The starting design is an 84-residue minibinder with three helices and a tail rich in aspartate and phenylalanine. Its target is a macro domain-containing protein, and the prediction gives the binder no settled place on it.

Target sequence: MIHTVYGNMVEAIAENDLYGRREFYVHGCNAQGAMGRGIAGEFRREYPTVWKDYRRAYLLQGLKVGDVISVELSDSWGIVFNAITQEFYGADKNVVYVDYDGLRKCFKKINKMILNWNTEFPEVVYDKVLNFPLIGAGLANGDWNIIEKIIDDEIDNSIEKVLWKLP

Starting design: KKTKDEILDLMAELHDKAMKANMSPEAEKKLRKLIREFNKAEDPEEREEIKNEFLKVVKQVYKNAGGSGDGDDDFDDDFFDFDF

Computed backbone of the complex, before any changes:
Amino acid sequence: MIHTVYGNMVEAIAENDLYGRREFYVHGCNAQGAMGRGIAGEFRREYPTVWKDYRRAYLLQGLKVGDVISVELSDSWGIVFNAITQEFYGADKNVVYVDYDGLRKCFKKINKMILNWNTEFPEVVYDKVLNFPLIGAGLANGDWNIIEKIIDDEIDNSIEKVLWKLP
Amino acid sequence: KKTKDEILDLMAELHDKAMKANMSPEAEKKLRKLIREFNKAEDPEEREEIKNEFLKVVKQVYKNAGGSGDGDDDFDDDFFDFDF
């Protein structure tokens, strides 16, 4: 079951850390190595390590739709998943940029990573909470009904799912 | 003195800035190749040579984007740290 909250997800990371909550966050990325618009741009500005790891992956290996680049924030404030949910980016309202099969692959990988994280990296224990915006449905013009079902199908019920909407 | 990782981060940022300056596809591919070669090189002297070649390509991209000028900017590591 996906729980909806109203607020800015990127700002919530610092607030959650203040209350001792160490959680997981995902946002959509393209395969072209650009991170400048929407919530991806906010992540780049507020958490430069998210940008740096994404750029390194692009420049050193290239990116494929379905890839996920996990980034542990400084002082273990949270884990951010750069999910490669689309090949290209743009502003054409007649183009659906999100790749639904790629998005599904991303969430399969994210599910496995969350379920195994505390066992593989026991130094810091993370709460099994996955926070996401309307991933794939904003600037990427995807159908949220499709994306919501993919997320609900692919993320195990033991993981709390939190959708962030701006007020 | 910057570590290997810090230099990779700077190379990544310079590549991004060069993309915004409309660098040619050939220059873009060369910059990516040099970044990969820098990452793979184990010899610090080899890494320095690759970094210098990378900075030469970046300088040429900005020179082409800035138009024709006869002024030649001296280009060294301390000066060309994004605040070039």
């Amino acid at each position: 079951m996906i729980h909806t909250v109203y607020g800015n997800m990127v700002e919530a990371i610092a607030e959650n850390d203040l209350y001792g909550r160490r959680e997981f966050y995902v946002h959509g990325c393209n395969a072209q190595g650009a991170m400048g618009r929407g919530i991806a741009g906010e992540f780049r500005r507020e958490y430069p390590t998210v940008w740096k790891d994404y750029r390194r992956a692009y420049l050193l290996q290239g990116l494929k739709v379905g890839d996920v680049i996990s980034v542990e924030l400084s002082d273990s404030w949270g884990i951010v998943f750069n999910a490669i949910t689309q090949e290209f980016y743009g502003a054409d309202k007649n183009v659906v940029y999100v790749d639904y099969d790629g998005l599904r692959k991303c969430f399969k990988k994210i599910n496995k990573m969350i379920l195994n994280w505390n066992t593989e990296f026991p130094e810091v224990v993370y709460d099994k909470v996955l926070n996401f915006p309307l991933i794939g449905a904003g600037l990427a013009n995807g159908d949220w009904n499709i994306i919501e079902k993919i997320i609900d199908d692919e993320i195990d019920n033991s993981i709390e799912k939190v959708l962030w909407k701006l007020p | 003195k910057k570590t290997k990782d810090e230099i990779l981060d700077l190379m990544a940022e310079l590549h991004d800035k060069a993309m915004k300056a409309n660098m040619s596809p050939e220059a873009e591919k060369k910059l990516r190749k040099l970044i990969r070669e820098f990452n793979k090189a184990e010899d610090p002297e080899e890494r320095e040579e690759i970094k210098n070649e990378f900075l030469k390509v970046v300088k040429q991209v900005y020179k082409n984007a800035g138009g024709s000028g006869d002024g030649d900017d001296d280009f060294d590591d301390d000066f060309f740290d994004f605040d070039f």

Every structure here is computed, and every verdict on binding comes from a predicted interface, with nothing measured. Each candidate is built from the best design so far, the incumbent, and compared with it. Substitutions always refer to the binder.

The first candidate carries D9M and H15W, both in helix 1, and is a poorer predicted binder than the start. It trades two polar side chains for greasier ones, but neither design docks convincingly, so there are no contacts to explain the difference.

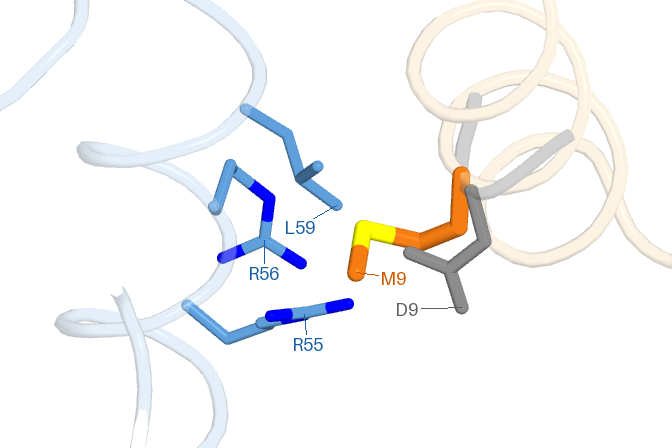
D9M near target R55, R56 and L59, with the old binder laid onto the new pose, the old side chain in gray, the new one in orange and target residues in blue. Only one of the repeated predictions is pictured each time, with dashes for its possible hydrogen bonds; the text counts only contacts that most of the models share.

L8A and K20R in helix 1, together with E28I in helix 2, are predicted to destabilize the complex. Position 8 shrinks, position 20 stays positive and position 28 loses its acid. The binder's placement remains uncertain.

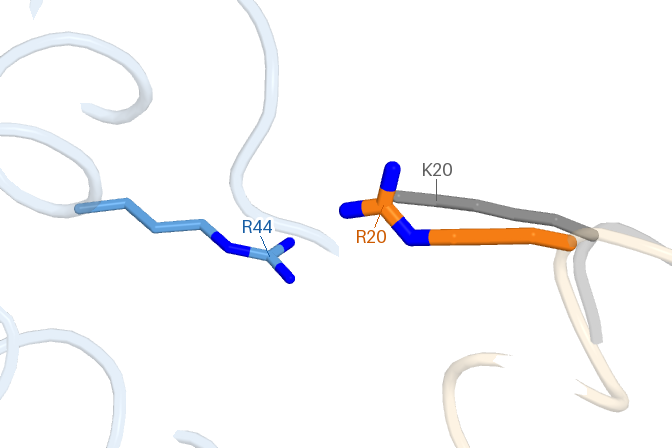
K20R, shown with target R44.

Pairing L8M in helix 1 with R36Y in helix 2 gives a poorer predicted binder. Methionine is more flexible than leucine, and tyrosine puts an aromatic ring where a positive charge was, but no reliable interface emerges.

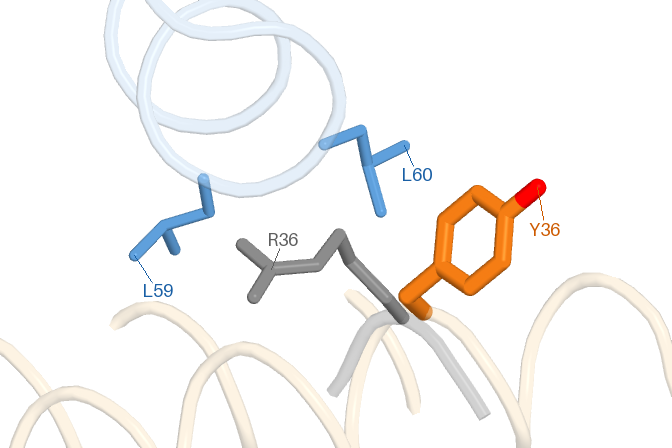
R36Y beside target L59 and L60.

Next come D5Q and L8D, which are predicted to destabilize the complex. In effect they move a negative charge about one turn along helix 1, at the cost of a leucine. The binder still has no clear seat.

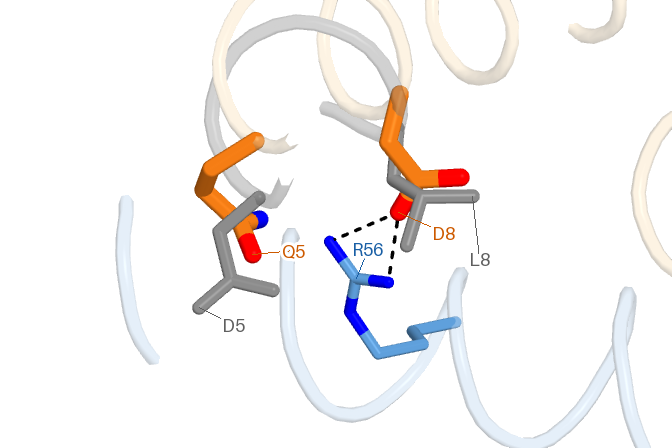
L8D and D5Q, with target R56.

With D9A and D16L, the candidate is a poorer predicted binder. Both replace an aspartate in helix 1 with a residue that generally suits helices better, yet the docking stays unresolved.

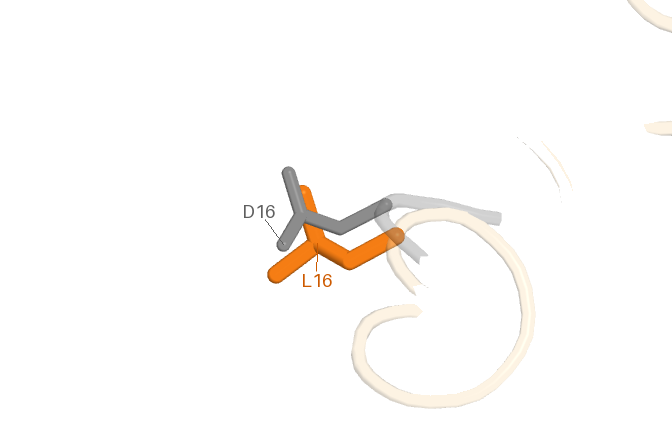
D16L, with the old binder laid onto the new pose and no target residue near enough to draw.

I35K and N39D add opposite charges a turn apart in helix 2, and the pair is predicted to destabilize the complex. Again there is no trustworthy pose to interpret, and the starting design remains the incumbent.

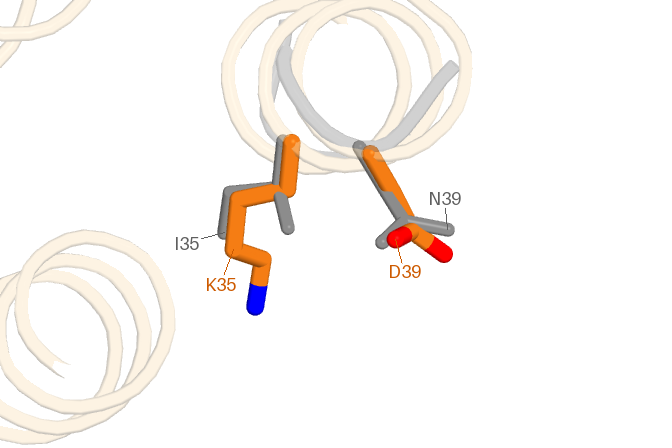
I35K and N39D, with the old binder laid onto the new pose and no target residue within drawing range.

A12I in helix 1 and I35V in helix 2 make a better predicted binder, which becomes the incumbent. There is now a definite pose, against a helical stretch of the target. Binder I12 rests against target R55, R56 and L59, while binder V35 only grazes target L59 and L60.

Isoleucine offers more nonpolar surface than alanine, which suits both a leucine and the hydrocarbon stems of arginines. That makes I12 a plausible anchor, although trimming position 35 may also help the helices settle.

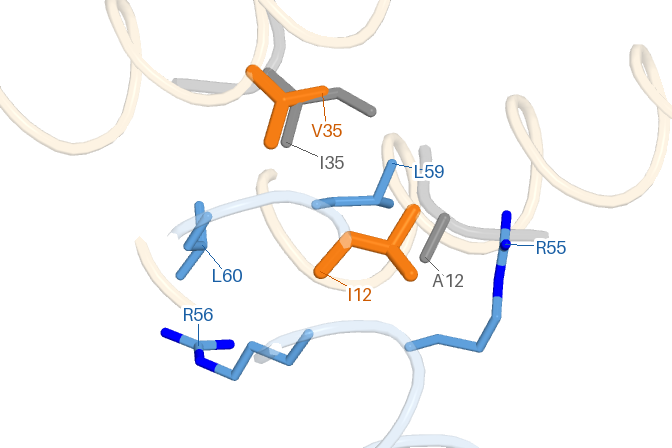
A12I and I35V against target R55, R56, L59 and L60.

The following candidate has D16T and K20E in helix 1. It is a far better predicted binder, and both substitutions are carried forward. Binder K20 had been close to target R44, one positive charge facing another, and E20 forms a salt bridge there instead. Binder D16 had its own salt bridge to R44. T16 gives that up, stays against target W51 and hydrogen bonds to target R55. Meanwhile, binder R36 shifts a hydrogen bond from the backbone of target L60 to that of Y58.

Turning repulsion into attraction is an appealing explanation, though the threonine may contribute too.

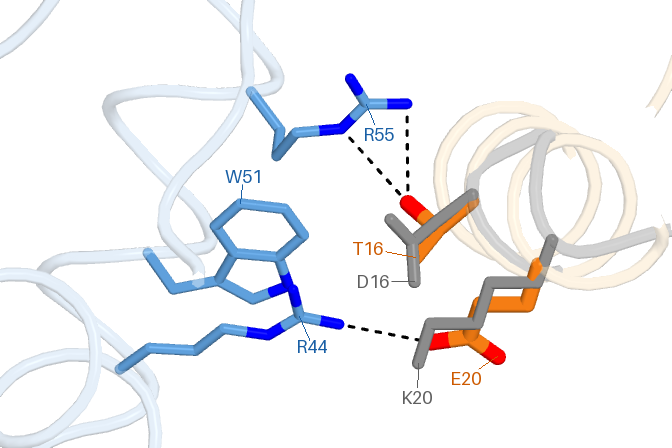
D16T and K20E with target R44, W51 and R55.

H15A and M19F in helix 1, plus R36Q in helix 2, are predicted to stabilize the complex, giving a new incumbent. Binder A15 loses the histidine's hydrogen bond to target R55 but still touches L59. Where binder M19 leaned on R55, the broader F19 also reaches target A34 and W51. Binder Q36 keeps the arginine's hydrogen bond to the L59 backbone and its contact with L60, while losing the bond to the Y58 backbone and the packing against L59.

Elsewhere on the binder, I12 now reaches target L60, T16 lies against R55 and E20 hydrogen bonds to W51, though E28 loses a hydrogen bond to Y58. Helix 1 may be nestling closer, but the credit cannot be divided among the substitutions.

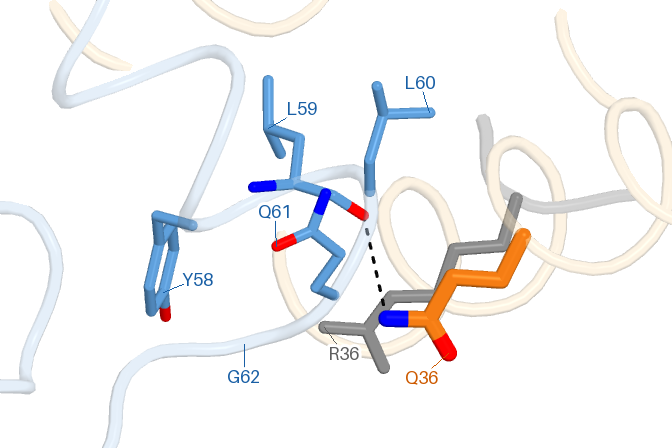
R36Q beside target Y58, L59, L60, Q61 and G62.

Combining I12N in helix 1 with R32Q in helix 2 yields a far poorer predicted binder, so the incumbent stays. Binder Q32 does what the arginine did, hydrogen bonding to the backbone of target Y58 and lying against Y58 and L59. The visible loss is at binder position 12, where isoleucine covered target R56, L59 and L60 and asparagine retains only L59. A polar amide is probably a poor match for that greasy surface.

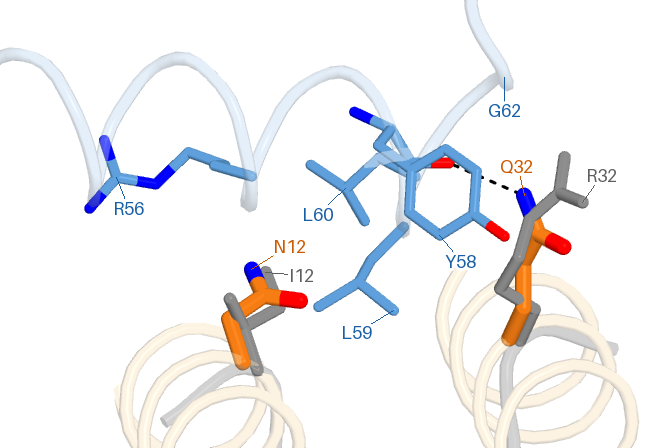
R32Q and I12N with target R56, Y58, L59, L60 and G62.

L8V and I12M, both in helix 1, are predicted to destabilize the complex sharply and are dropped. Binder L8 sat against target L60, which the shorter valine hardly reaches. Binder M12 keeps target R56 and L59 but lets go of L60, and binder V35 loses its packing against L59. Both new side chains are hydrophobic, so the likely lesson is that reach and shape also matter around these target leucines.

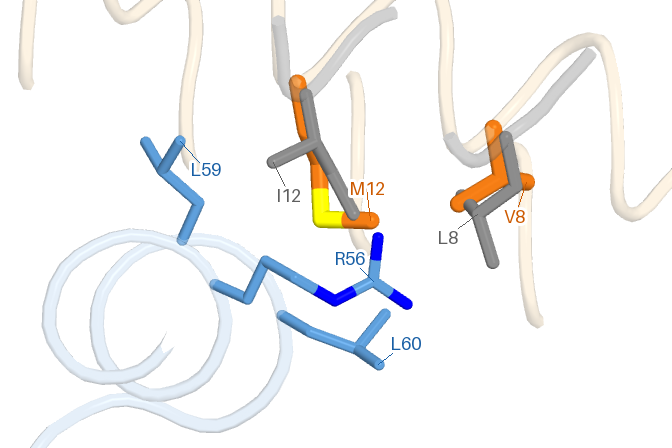
I12M and L8V facing target R56, L59 and L60.

Another candidate joins F19A in helix 1 to R32Q in helix 2. It is a better predicted binder and takes over as the incumbent. Binder A19 touches only target W51, giving up the ring's contacts with A34 and R55, and binder Q32 again preserves the arginine's contacts with Y58 and L59. The backbone of binder A15 gains a hydrogen bond to target R55, while binder Q36 loses its bond to the L59 backbone.

Removing the ring may let R55 approach the binder's backbone. The phenylalanine is evidently dispensable, and the tolerance of R32Q here points to I12N as the trouble in the earlier pairing.

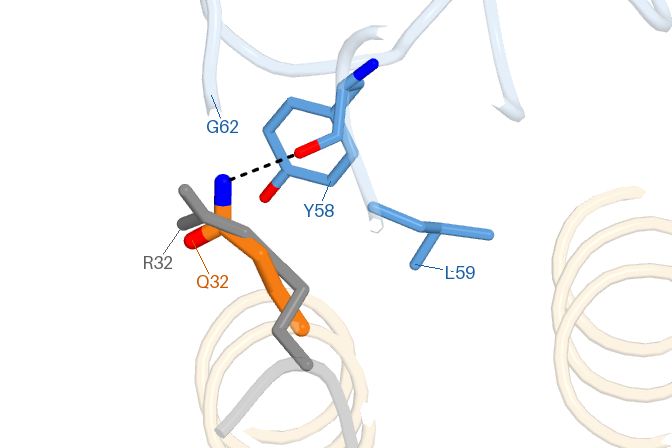
R32Q next to target Y58, L59 and G62.

E28D and N39S in helix 2, K63L in helix 3 and G69D in a loop are together predicted to stabilize the complex, and all four are kept. Binder D28 holds the glutamate's salt bridge to target R55 with a shorter side chain, but no longer lies against Y58. Binder N39 only brushed target L60, and S39 makes no lasting contact. Positions 63 and 69 have no steady contact before or after.

Binder E20 now also presses against target W51, and binder Q36 recovers its hydrogen bond to the L59 backbone. The substituted residues' own contacts do not explain the gain, which may be indirect.

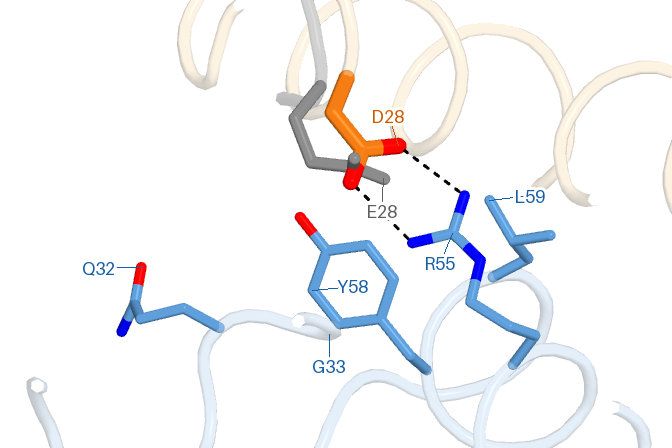
E28D with target Q32, G33, R55, Y58 and L59.

D9W and A19D in helix 1, with D28W and V35I in helix 2, produce a far poorer predicted binder, and the incumbent stands. The pose is no longer dependable. The tryptophans replace acids that formed salt bridges, binder D9 with target R56 and binder D28 with target R55. A19D puts a charge where a methyl group met target W51, and V35I adds bulk where valine met target L59. Any of these could contribute.

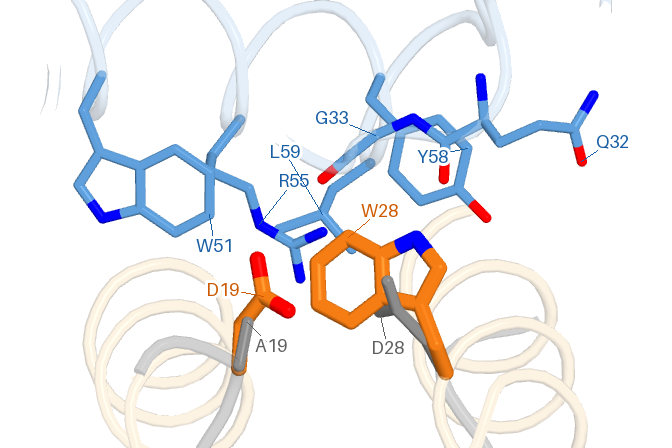
D28W and A19D with target Q32, G33, W51, R55, Y58 and L59, the variant laid onto the earlier design's pose.

A candidate with L8Y in helix 1 and K29I and Q32V in helix 2 is predicted to destabilize the complex severely and is set aside. It too loses a definite placement. In the incumbent, binder K29 hydrogen bonds to the target's Q32, and the binder's own Q32 bonds to the backbone of target Y58. Isoleucine and valine side chains can make neither bond. Tyrosine may also be too large for the spot binder L8 fills against target L60.

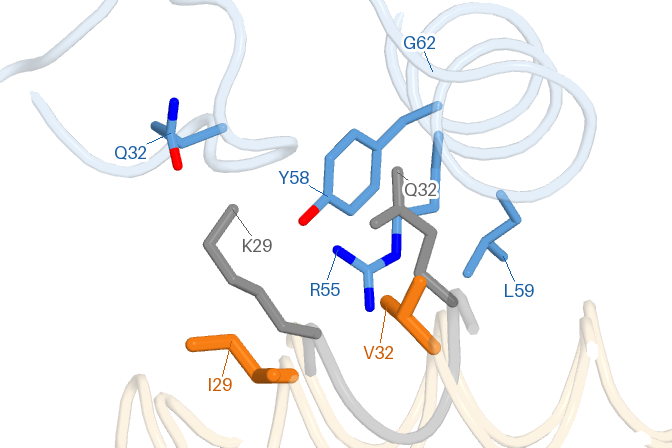
Binder Q32V and K29I with the target's Q32, R55, Y58, L59 and G62.

A15I in helix 1 and Q32M in helix 2 give a far poorer predicted binder, with no reliable pose. Binder A15 sat against target L59 with its backbone bonded to R55, an arrangement that a branched side chain might crowd. Methionine at binder position 32 could plausibly still lie against target Y58 and L59, but cannot donate the hydrogen bond that arginine and glutamine both supplied.

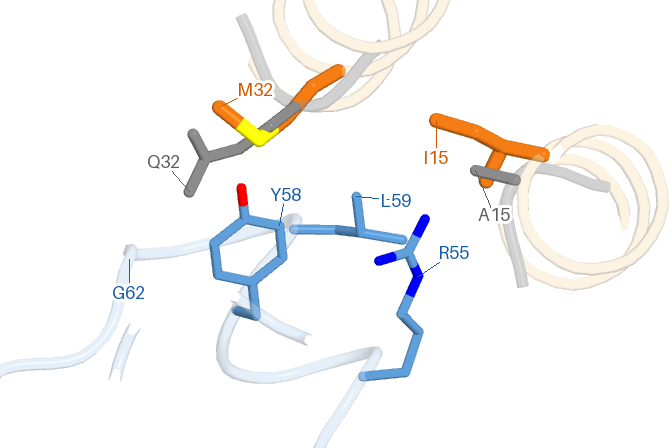
Q32M and A15I near target R55, Y58, L59 and G62.

The best design overall is therefore the incumbent, carrying A12I, H15A, D16T, M19A, K20E, E28D, R32Q, I35V, R36Q, N39S, K63L and G69D. It is a far better predicted binder than the start, with a confidently modelled interface.

Final design: KKTKDEILDLMIELATKAAEANMSPEADKKLQKLVQEFSKAEDPEEREEIKNEFLKVVKQVYLNAGGSDDGDDDFDDDFFDFDF

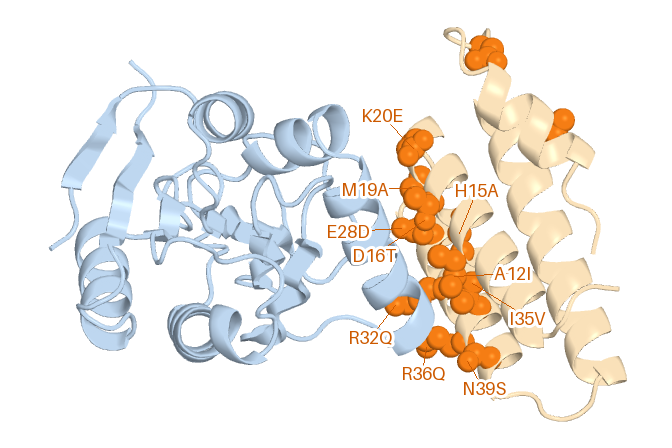
The whole final complex, with the target in pale blue, the binder in pale orange and side chains that differ from the start as orange spheres.

For this target, the predictions favor two binder helices laid against the stretch from W51 to L60. Target L59 and L60 call for well-fitted aliphatic side chains: isoleucine at binder position 12, supported by leucine at 8 and valine at 35. Alanines at binder positions 15 and 19 and threonine at 16 sit compactly against target W51, R55 and L59.

Around that core, the predictions favor acids facing the target's arginines, with binder D9 meeting R56 and binder D28 meeting R55. Binder position 20 suits glutamate, which first pairs with target R44 and ends up against W51. Helix 2 supplies hydrogen-bond donors: glutamines at 32 and 36 for the backbone of target Y58 and L59, and lysine at 29 for the target's Q32.

Since substitutions always came in groups, the cautions are inferences. The predictions argue against a positive charge at binder position 20, a polar or differently shaped residue at 12, resizing the leucine at 8, branching at 15, and replacing the interface's acids or hydrogen-bond donors with hydrophobic side chains.